A lysine in a loop of the target, a GYD domain-containing protein from Alphaproteobacteria, is the most distinctive residue of the site considered here. The starting nanobody surrounds it with aromatic, amide and acidic side chains from CDR3, while other residues of CDR3 and CDR1 lie against nearby helices. All structures and effects described come from a structure prediction model, and real binding may differ.

Target sequence: MHKYVVLGKTSKEFSSSMVSKPQNRKEIVAPFVESLGGNLLEMLYLNHPEISAVAILEGPNDEAVASMTGIIKASGMFDDLNWYRAFDSGELKQIYEVASTKMTEYVSARSFVEND

Starting nanobody: EVQLVESGGGVVQPGRSLRLSCAASGFPLGLFGMHWVRQAPGKGLEWIGNIVLGGKTYYNPSLKSLVTISRDDSTNTLYLQMNSLRAEDTAIYYCARDYFAFGQTPNPDLEFGSWGKGTLVTVSS

Folding the sequences together gives this model.
């Protein structure tokens, strides 16, 4: 399972519907996310002009998350909805361990060519 | 814009069947809970049933054996099949959409975001 951050701008329809029939959207959307193999960890709403919703979720792959966000966007509840693969601190360390190894190999190969 | 337009009403004889249609525009109906509601002359609104995300249907227990709700996502159309019609089934029939996508419950409380104008069904000999 991979972690993802989803950033959205809620639509006018979202706000109007929430005022008319308030509901806990995390509870309603979570079963849909689970049906596509994901796990909805957090759903937060911000007082920001362009990013008014933030979700943190786990998904099996990029295609599944792209599909679920595409369907959510089609519902008309968001003017903008974008997903991003995310890495926690441990995963980021592992990524840079690979990069460090590759850098060392590159430098060593260049030193051999230049000394020769 | 969201629009719902019912059709298929009219005068029918008792014992016959009738299928009503609800043409939806402005949204993909398969993502929303969609409902049928009726109002007999001089009566309050009566919830008939709904179809939710994934295609599951829920019905008013008193009508369950008489009605079937279905949809066609390719034409964005909701249907109500009514069988063995009786005089008490004379009513204006409405389709309605939930306020939000992804709801998967019966939601019979009649609090819906959008309603059609209705189509009249008269059951008489």
């Amino acid at each position: 399972m991979h972690k993802y951050v989803v950033l959205g701008k809620t639509s006018k329809e979202f706000s109007s519907s929430m005022v008319s029939k308030p509901q806990n959207r995390k509870e309603i959307v979570a079963p849909f996310v689970e049906s596509l193999g994901g796990n909805l960890l957090e759903m937060l709403y911000l007082n920001h002009p362009e990013i008014s919703a933030v979700a943190i979720l786990e998904g099996p792959n990029d295609e599944a998350v792209a599909s679920m966000t595409g369907i959510i966007k089609a519902s008309g509840m968001f003017d903008d909805l974008n997903w991003y693969r995310a890495f926690d601190s441990g995963e980021l360390k592992q990524i840079y361990e690979v990069a460090s190894t590759k850098m060392t190999e590159y430098v060593s190969a260049r030193s051999f060519v230049e000394n020769d | 814009e969201v629009q719902l337009v019912e059709s298929g009403g009219g005068v029918v004889q008792p014992g016959r069947s009738l299928r009503l249609s609800c043409a939806a525009s402005g949204f993909p109906l398969g993502l929303f809970g969609m409902h049928w509601v009726r109002q007999a002359p001089g009566k309050g609104l009566e919830w008939i049933g709904n179809i939710v995300l994934g295609g599951k249907t829920y019905y008013n227990p008193s009508l369950k054996s008489l009605v079937t709700i279905s949809r066609d996502d390719s034409t964005n159309t909701l249907y109500l099949q009514m069988n063995s019609l009786r005089a008490e089934d004379t009513a204006i029939y409405y389709c309605a959409r939930d306020y939000f996508a992804f709801g998967q419950t019966p939601n019979p409380d009649l609090e819906f975001g959008s309603w059609g104008k209705g189509t009249l069904v008269t059951v008489s000999s």

Residues are numbered sequentially along each chain, without an antibody numbering scheme. Each mutant is compared with its parent, the best design up to that point.

F102→H alters a CDR3 phenylalanine that rests against the target's F32, I71, I72 and S75. The substitution is predicted to impair binding severely, and the mutant cannot be placed reliably on the target. A smaller, more polar ring probably suits this largely hydrophobic patch poorly.

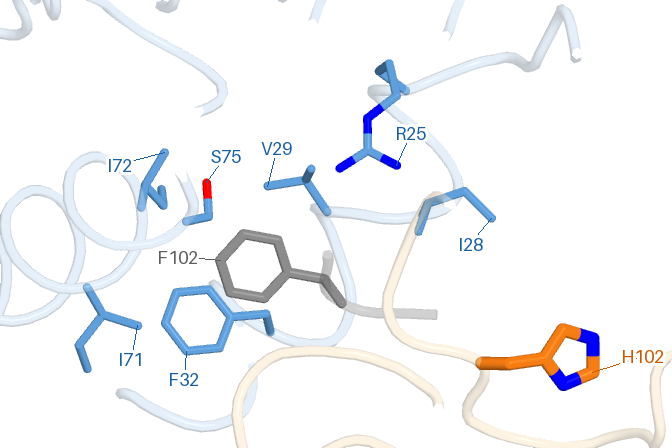
F102→H laid onto the parent's pose, with the old side chain gray, the new one orange, and target residues including F32, I71, I72 and S75 blue. Here and below, any dashes link polar atoms that lie close in one sampled model; only those that persist from model to model count as bonds in the text.

In CDR2, L53→F replaces a leucine that only grazes the target's F32. The modelled interaction gets stronger, and this mutant becomes the parent. The new ring packs against that phenylalanine, plausibly because it reaches farther and offers a broad aromatic surface, although the binder's F102 loses contact with target S75.

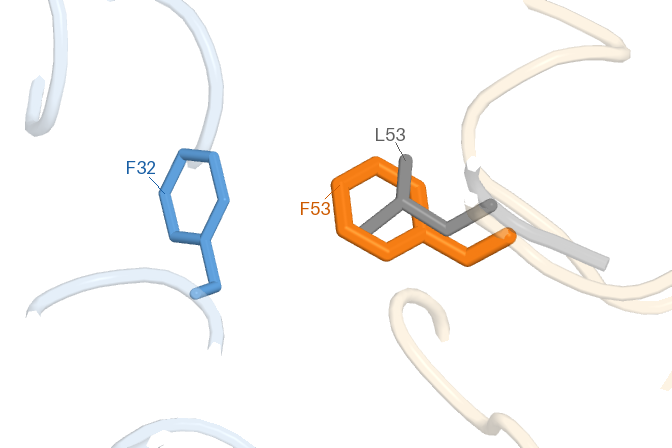
L53→F beside the target's F32.

Q104→L changes a CDR3 glutamine in marginal contact with the target's P31. This mutant is predicted to bind worse. It has no dependable pose, and so faint an original contact does not explain the loss.

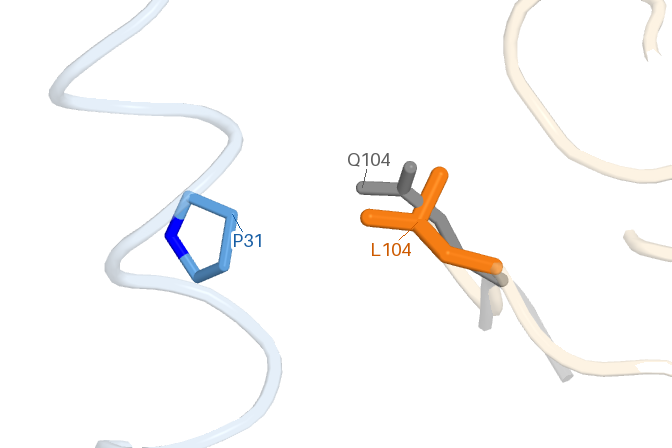
Q104→L beside the target's P31.

The CDR3 tyrosine replaced in Y99→I lies against target S17, S20 and K21, and its backbone hydrogen-bonds to S17. Predicted binding is much worse, with no well-defined complex. A short, branched side chain presumably cannot cover the surface that the flat ring spans.

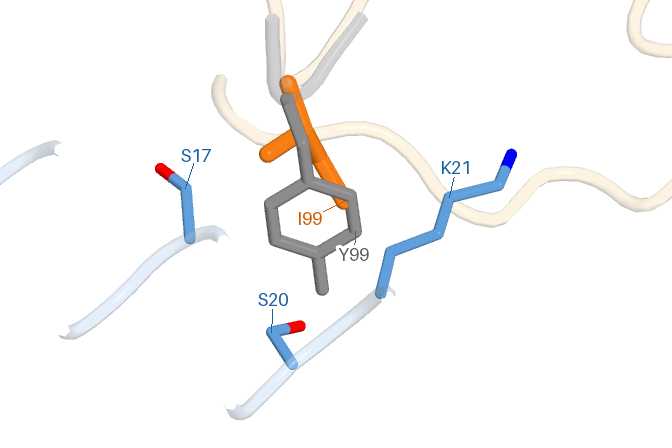
Y99→I with target residues S17, S20 and K21.

D109→K reverses the charge of a CDR3 residue that forms a salt bridge with the target's loop lysine, K21. The modelled interaction gets much weaker. The pose is uncertain, but the likely cause is that an attractive pair gives way to two positive charges.

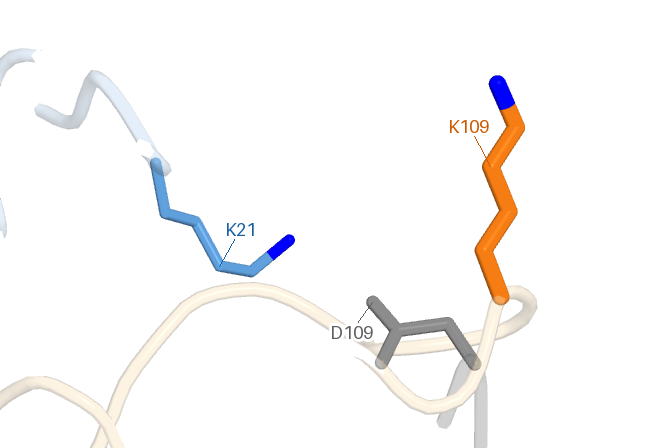
D109→K beside the target's K21.

F53→T exchanges the CDR2 ring that meets the target's F32 for threonine. The substitution is predicted to impair binding. T53 keeps no consistent contact with the target, probably because it is too short to reach.

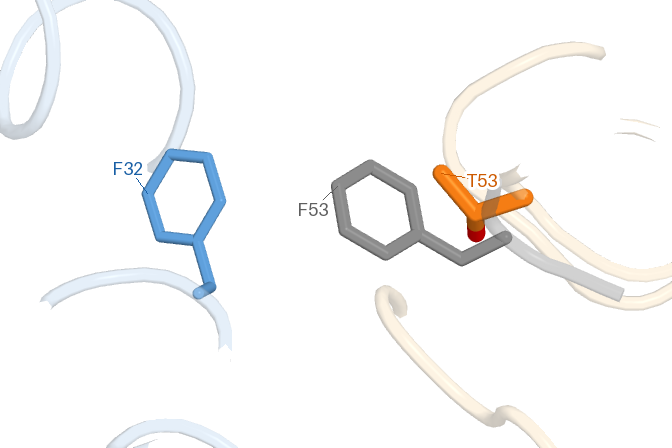
F53→T beside the target's F32.

At the base of CDR3, R97→Y replaces an arginine paired with the target's E13. The mutant is predicted to bind far worse and cannot be positioned with confidence. Tyrosine has no positive charge to offer the glutamate, which points to the lost salt bridge as the cause.

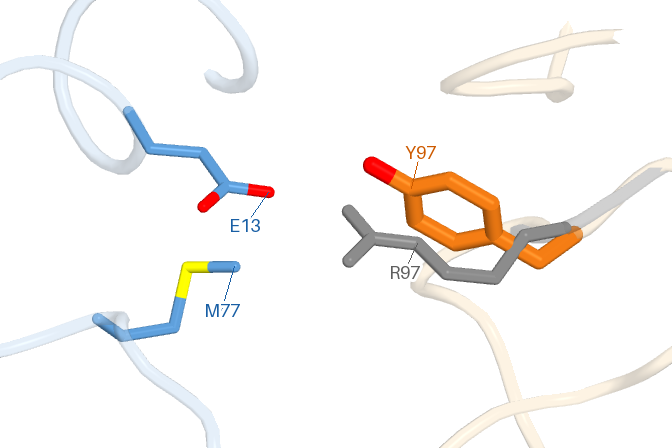
R97→Y laid onto the parent's pose, with target E13 and M77.

Y99→D puts aspartate in place of the ring that covers target S17, S20 and K21. It is predicted to impair binding greatly, leaving no reliable pose. Although an acid might pair with the lysine, this result and that for isoleucine suggest that neither charge nor hydrophobicity alone can stand in for the ring.

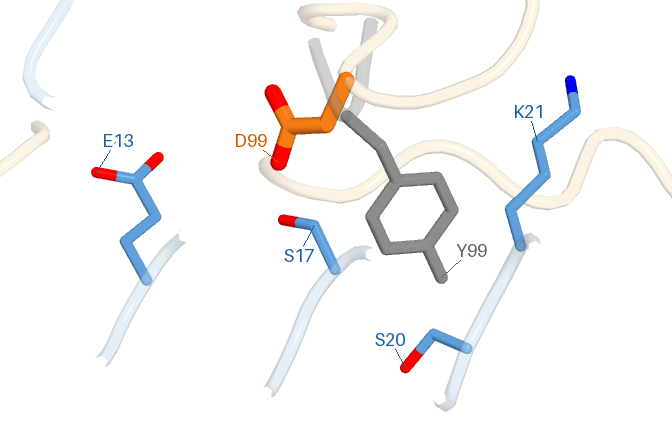
Y99→D laid onto the parent's pose, with target E13, S17, S20 and K21.

In CDR1, L31→Y enlarges a residue nestled against the target's I71, A74 and S75. The modelled interaction gets weaker, and the binder's placement becomes uncertain. A rigid phenol may be too bulky for the space that leucine fills beside this helix.

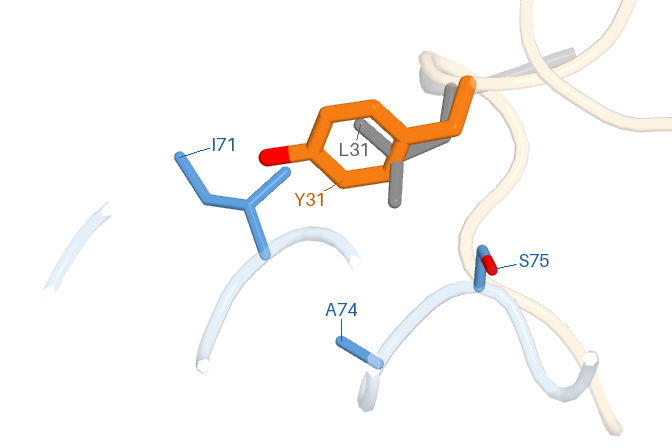
L31→Y with target residues I71, A74 and S75.

A101→P alters a CDR3 alanine whose backbone hydrogen-bonds to the target's R25. This mutant is predicted to bind far better and becomes the parent, retaining F53. Proline preserves the hydrogen bond and adds packing against target S75 and M77, while the binder's E111 gains packing against K21. The ring probably fills space that alanine leaves empty, and it may also stiffen the loop in a suitable shape.

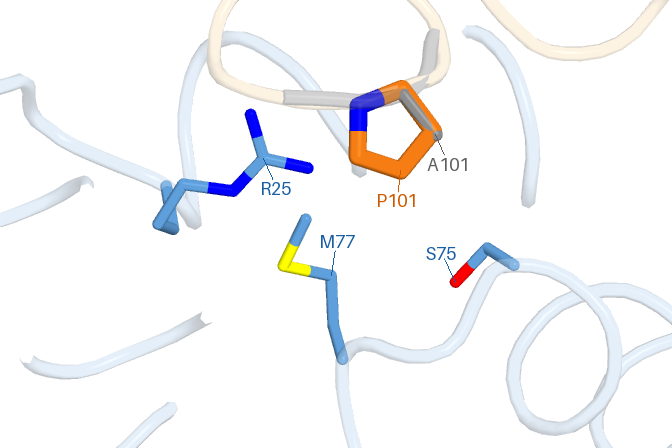
A101→P with target residues R25, S75 and M77.

E111→L removes a CDR3 glutamate that lies against the target's K21 and makes a backbone hydrogen bond to it. The modelled interaction weakens sharply, and no trustworthy pose emerges. Since leucine could in principle make the same backbone bond, the loss of negative charge near the lysine is the likelier explanation.

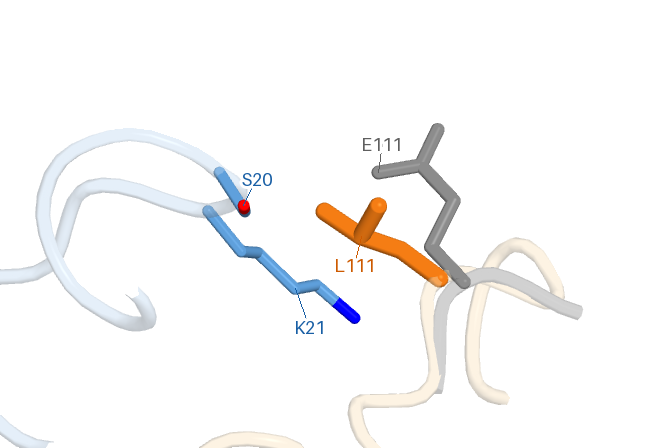
E111→L laid onto the parent's pose, with target S20 and K21.

G103→D adds a side chain at a CDR3 position that scarcely reaches the target's I28. The substitution is predicted to improve binding and is carried forward with F53 and P101. The aspartate hydrogen-bonds to target Q23 and packs against I28. Elsewhere, the binder's F102 regains its contact with S75, and its N107 loses a hydrogen bond to K21. The new contacts apparently outweigh that loss.

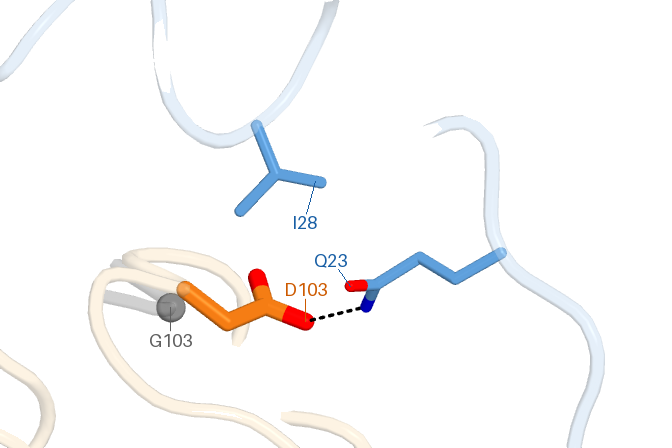
G103→D with target residues Q23 and I28.

F53→I trades the binder's ring against target F32 for a branched aliphatic side chain. The mutant is predicted to bind worse. Isoleucine only brushes the phenylalanine, as the original leucine does, suggesting that hydrophobicity without sufficient reach achieves little here.

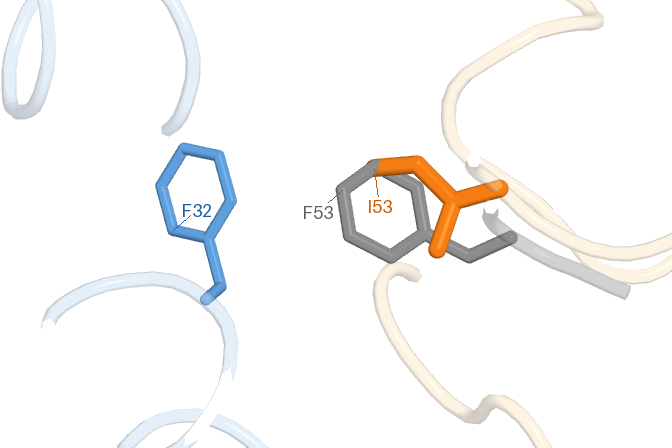
F53→I beside the target's F32.

With F53→V, the same partner of target F32 becomes a valine. The modelled interaction gets far weaker. Valine makes no lasting target contact, and CDR3 also suffers: F102 no longer packs against target S75, nor D103 against I28, and E111 loses its backbone hydrogen bond to K21. The ring at position 53 may therefore help to seat the neighbouring loop in this parent.

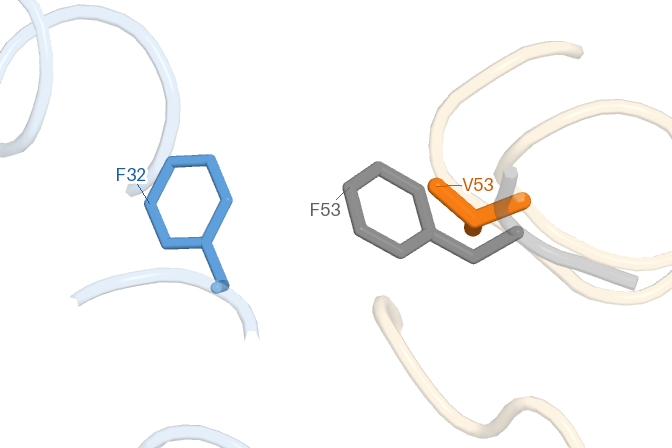
F53→V beside the target's F32.

F100→Y adds a hydroxyl to a CDR3 ring enclosed by the target's F14, S17, M18, Q23, R25 and M77. Predicted binding is essentially unchanged, and the parent is kept. Tyrosine hydrogen-bonds to the target backbone at S17, M18 and K21 but gives up packing against F14 and M77, so polar gains seem to balance hydrophobic losses.

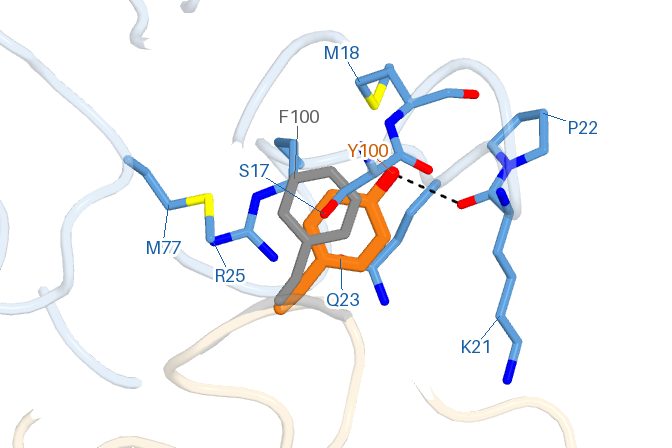
F100→Y with target residues including S17, M18, K21, Q23, R25 and M77.

R97→H places histidine where the binder's arginine forms its salt bridge with target E13. The substitution is predicted to impair binding heavily. Histidine holds no stable contact with the target, probably because it is shorter and mostly uncharged at neutral pH. As with tyrosine, the result suggests a need for a long, cationic side chain.

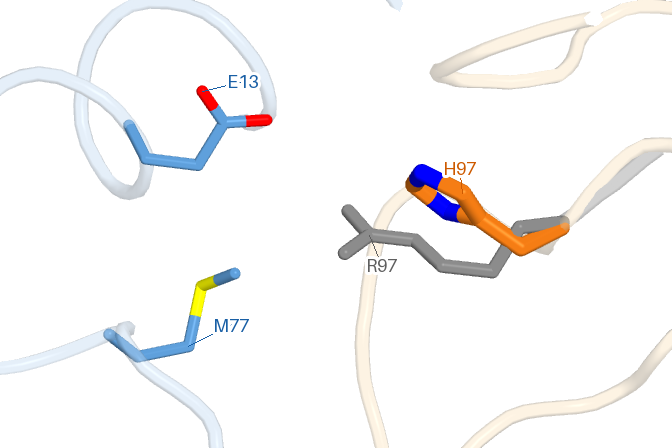
R97→H with target residues E13 and M77.

The best design of the series carries L53→F + A101→P + G103→D. It is predicted to bind far better than the starting nanobody, and its interface is modelled with confidence.

Its sequence is: EVQLVESGGGVVQPGRSLRLSCAASGFPLGLFGMHWVRQAPGKGLEWIGNIVFGGKTYYNPSLKSLVTISRDDSTNTLYLQMNSLRAEDTAIYYCARDYFPFDQTPNPDLEFGSWGKGTLVTVSS

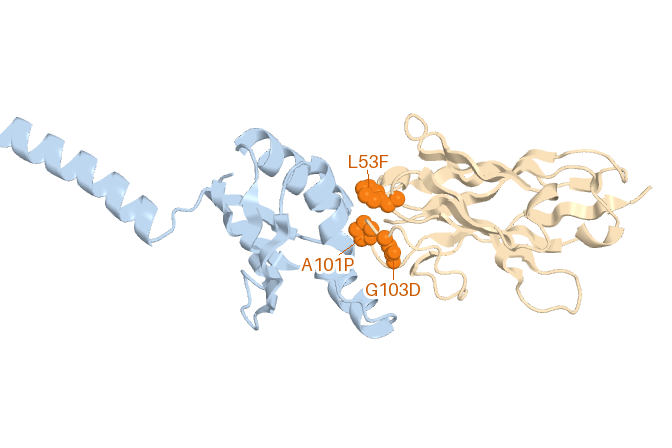
The whole final complex, with the target pale blue, the binder pale orange, and the side chains that differ from the start as orange spheres.

Taken together, the predictions favor a binder whose CDR3 presents a run of rings: tyrosine at 99 across target S17, S20 and K21, phenylalanine or tyrosine at 100 beside M18 and R25, proline at 101 against S75 and M77, and phenylalanine at 102 on the hydrophobic patch around I71 and I72. Around this core, they favor phenylalanine at binder position 53 to reach the target's F32, leucine over tyrosine at 31, and aspartate at 103 to engage target Q23. The preferred charges complement the target's, with arginine at 97 facing E13 and acids at 109 and 111 beside K21. The changes to avoid, on the same computed evidence, are removing or reversing those charges, placing non-aromatic residues at 53 or 99, making the ring at 102 polar and, for reasons the contacts leave unclear, replacing the glutamine at 104 with leucine.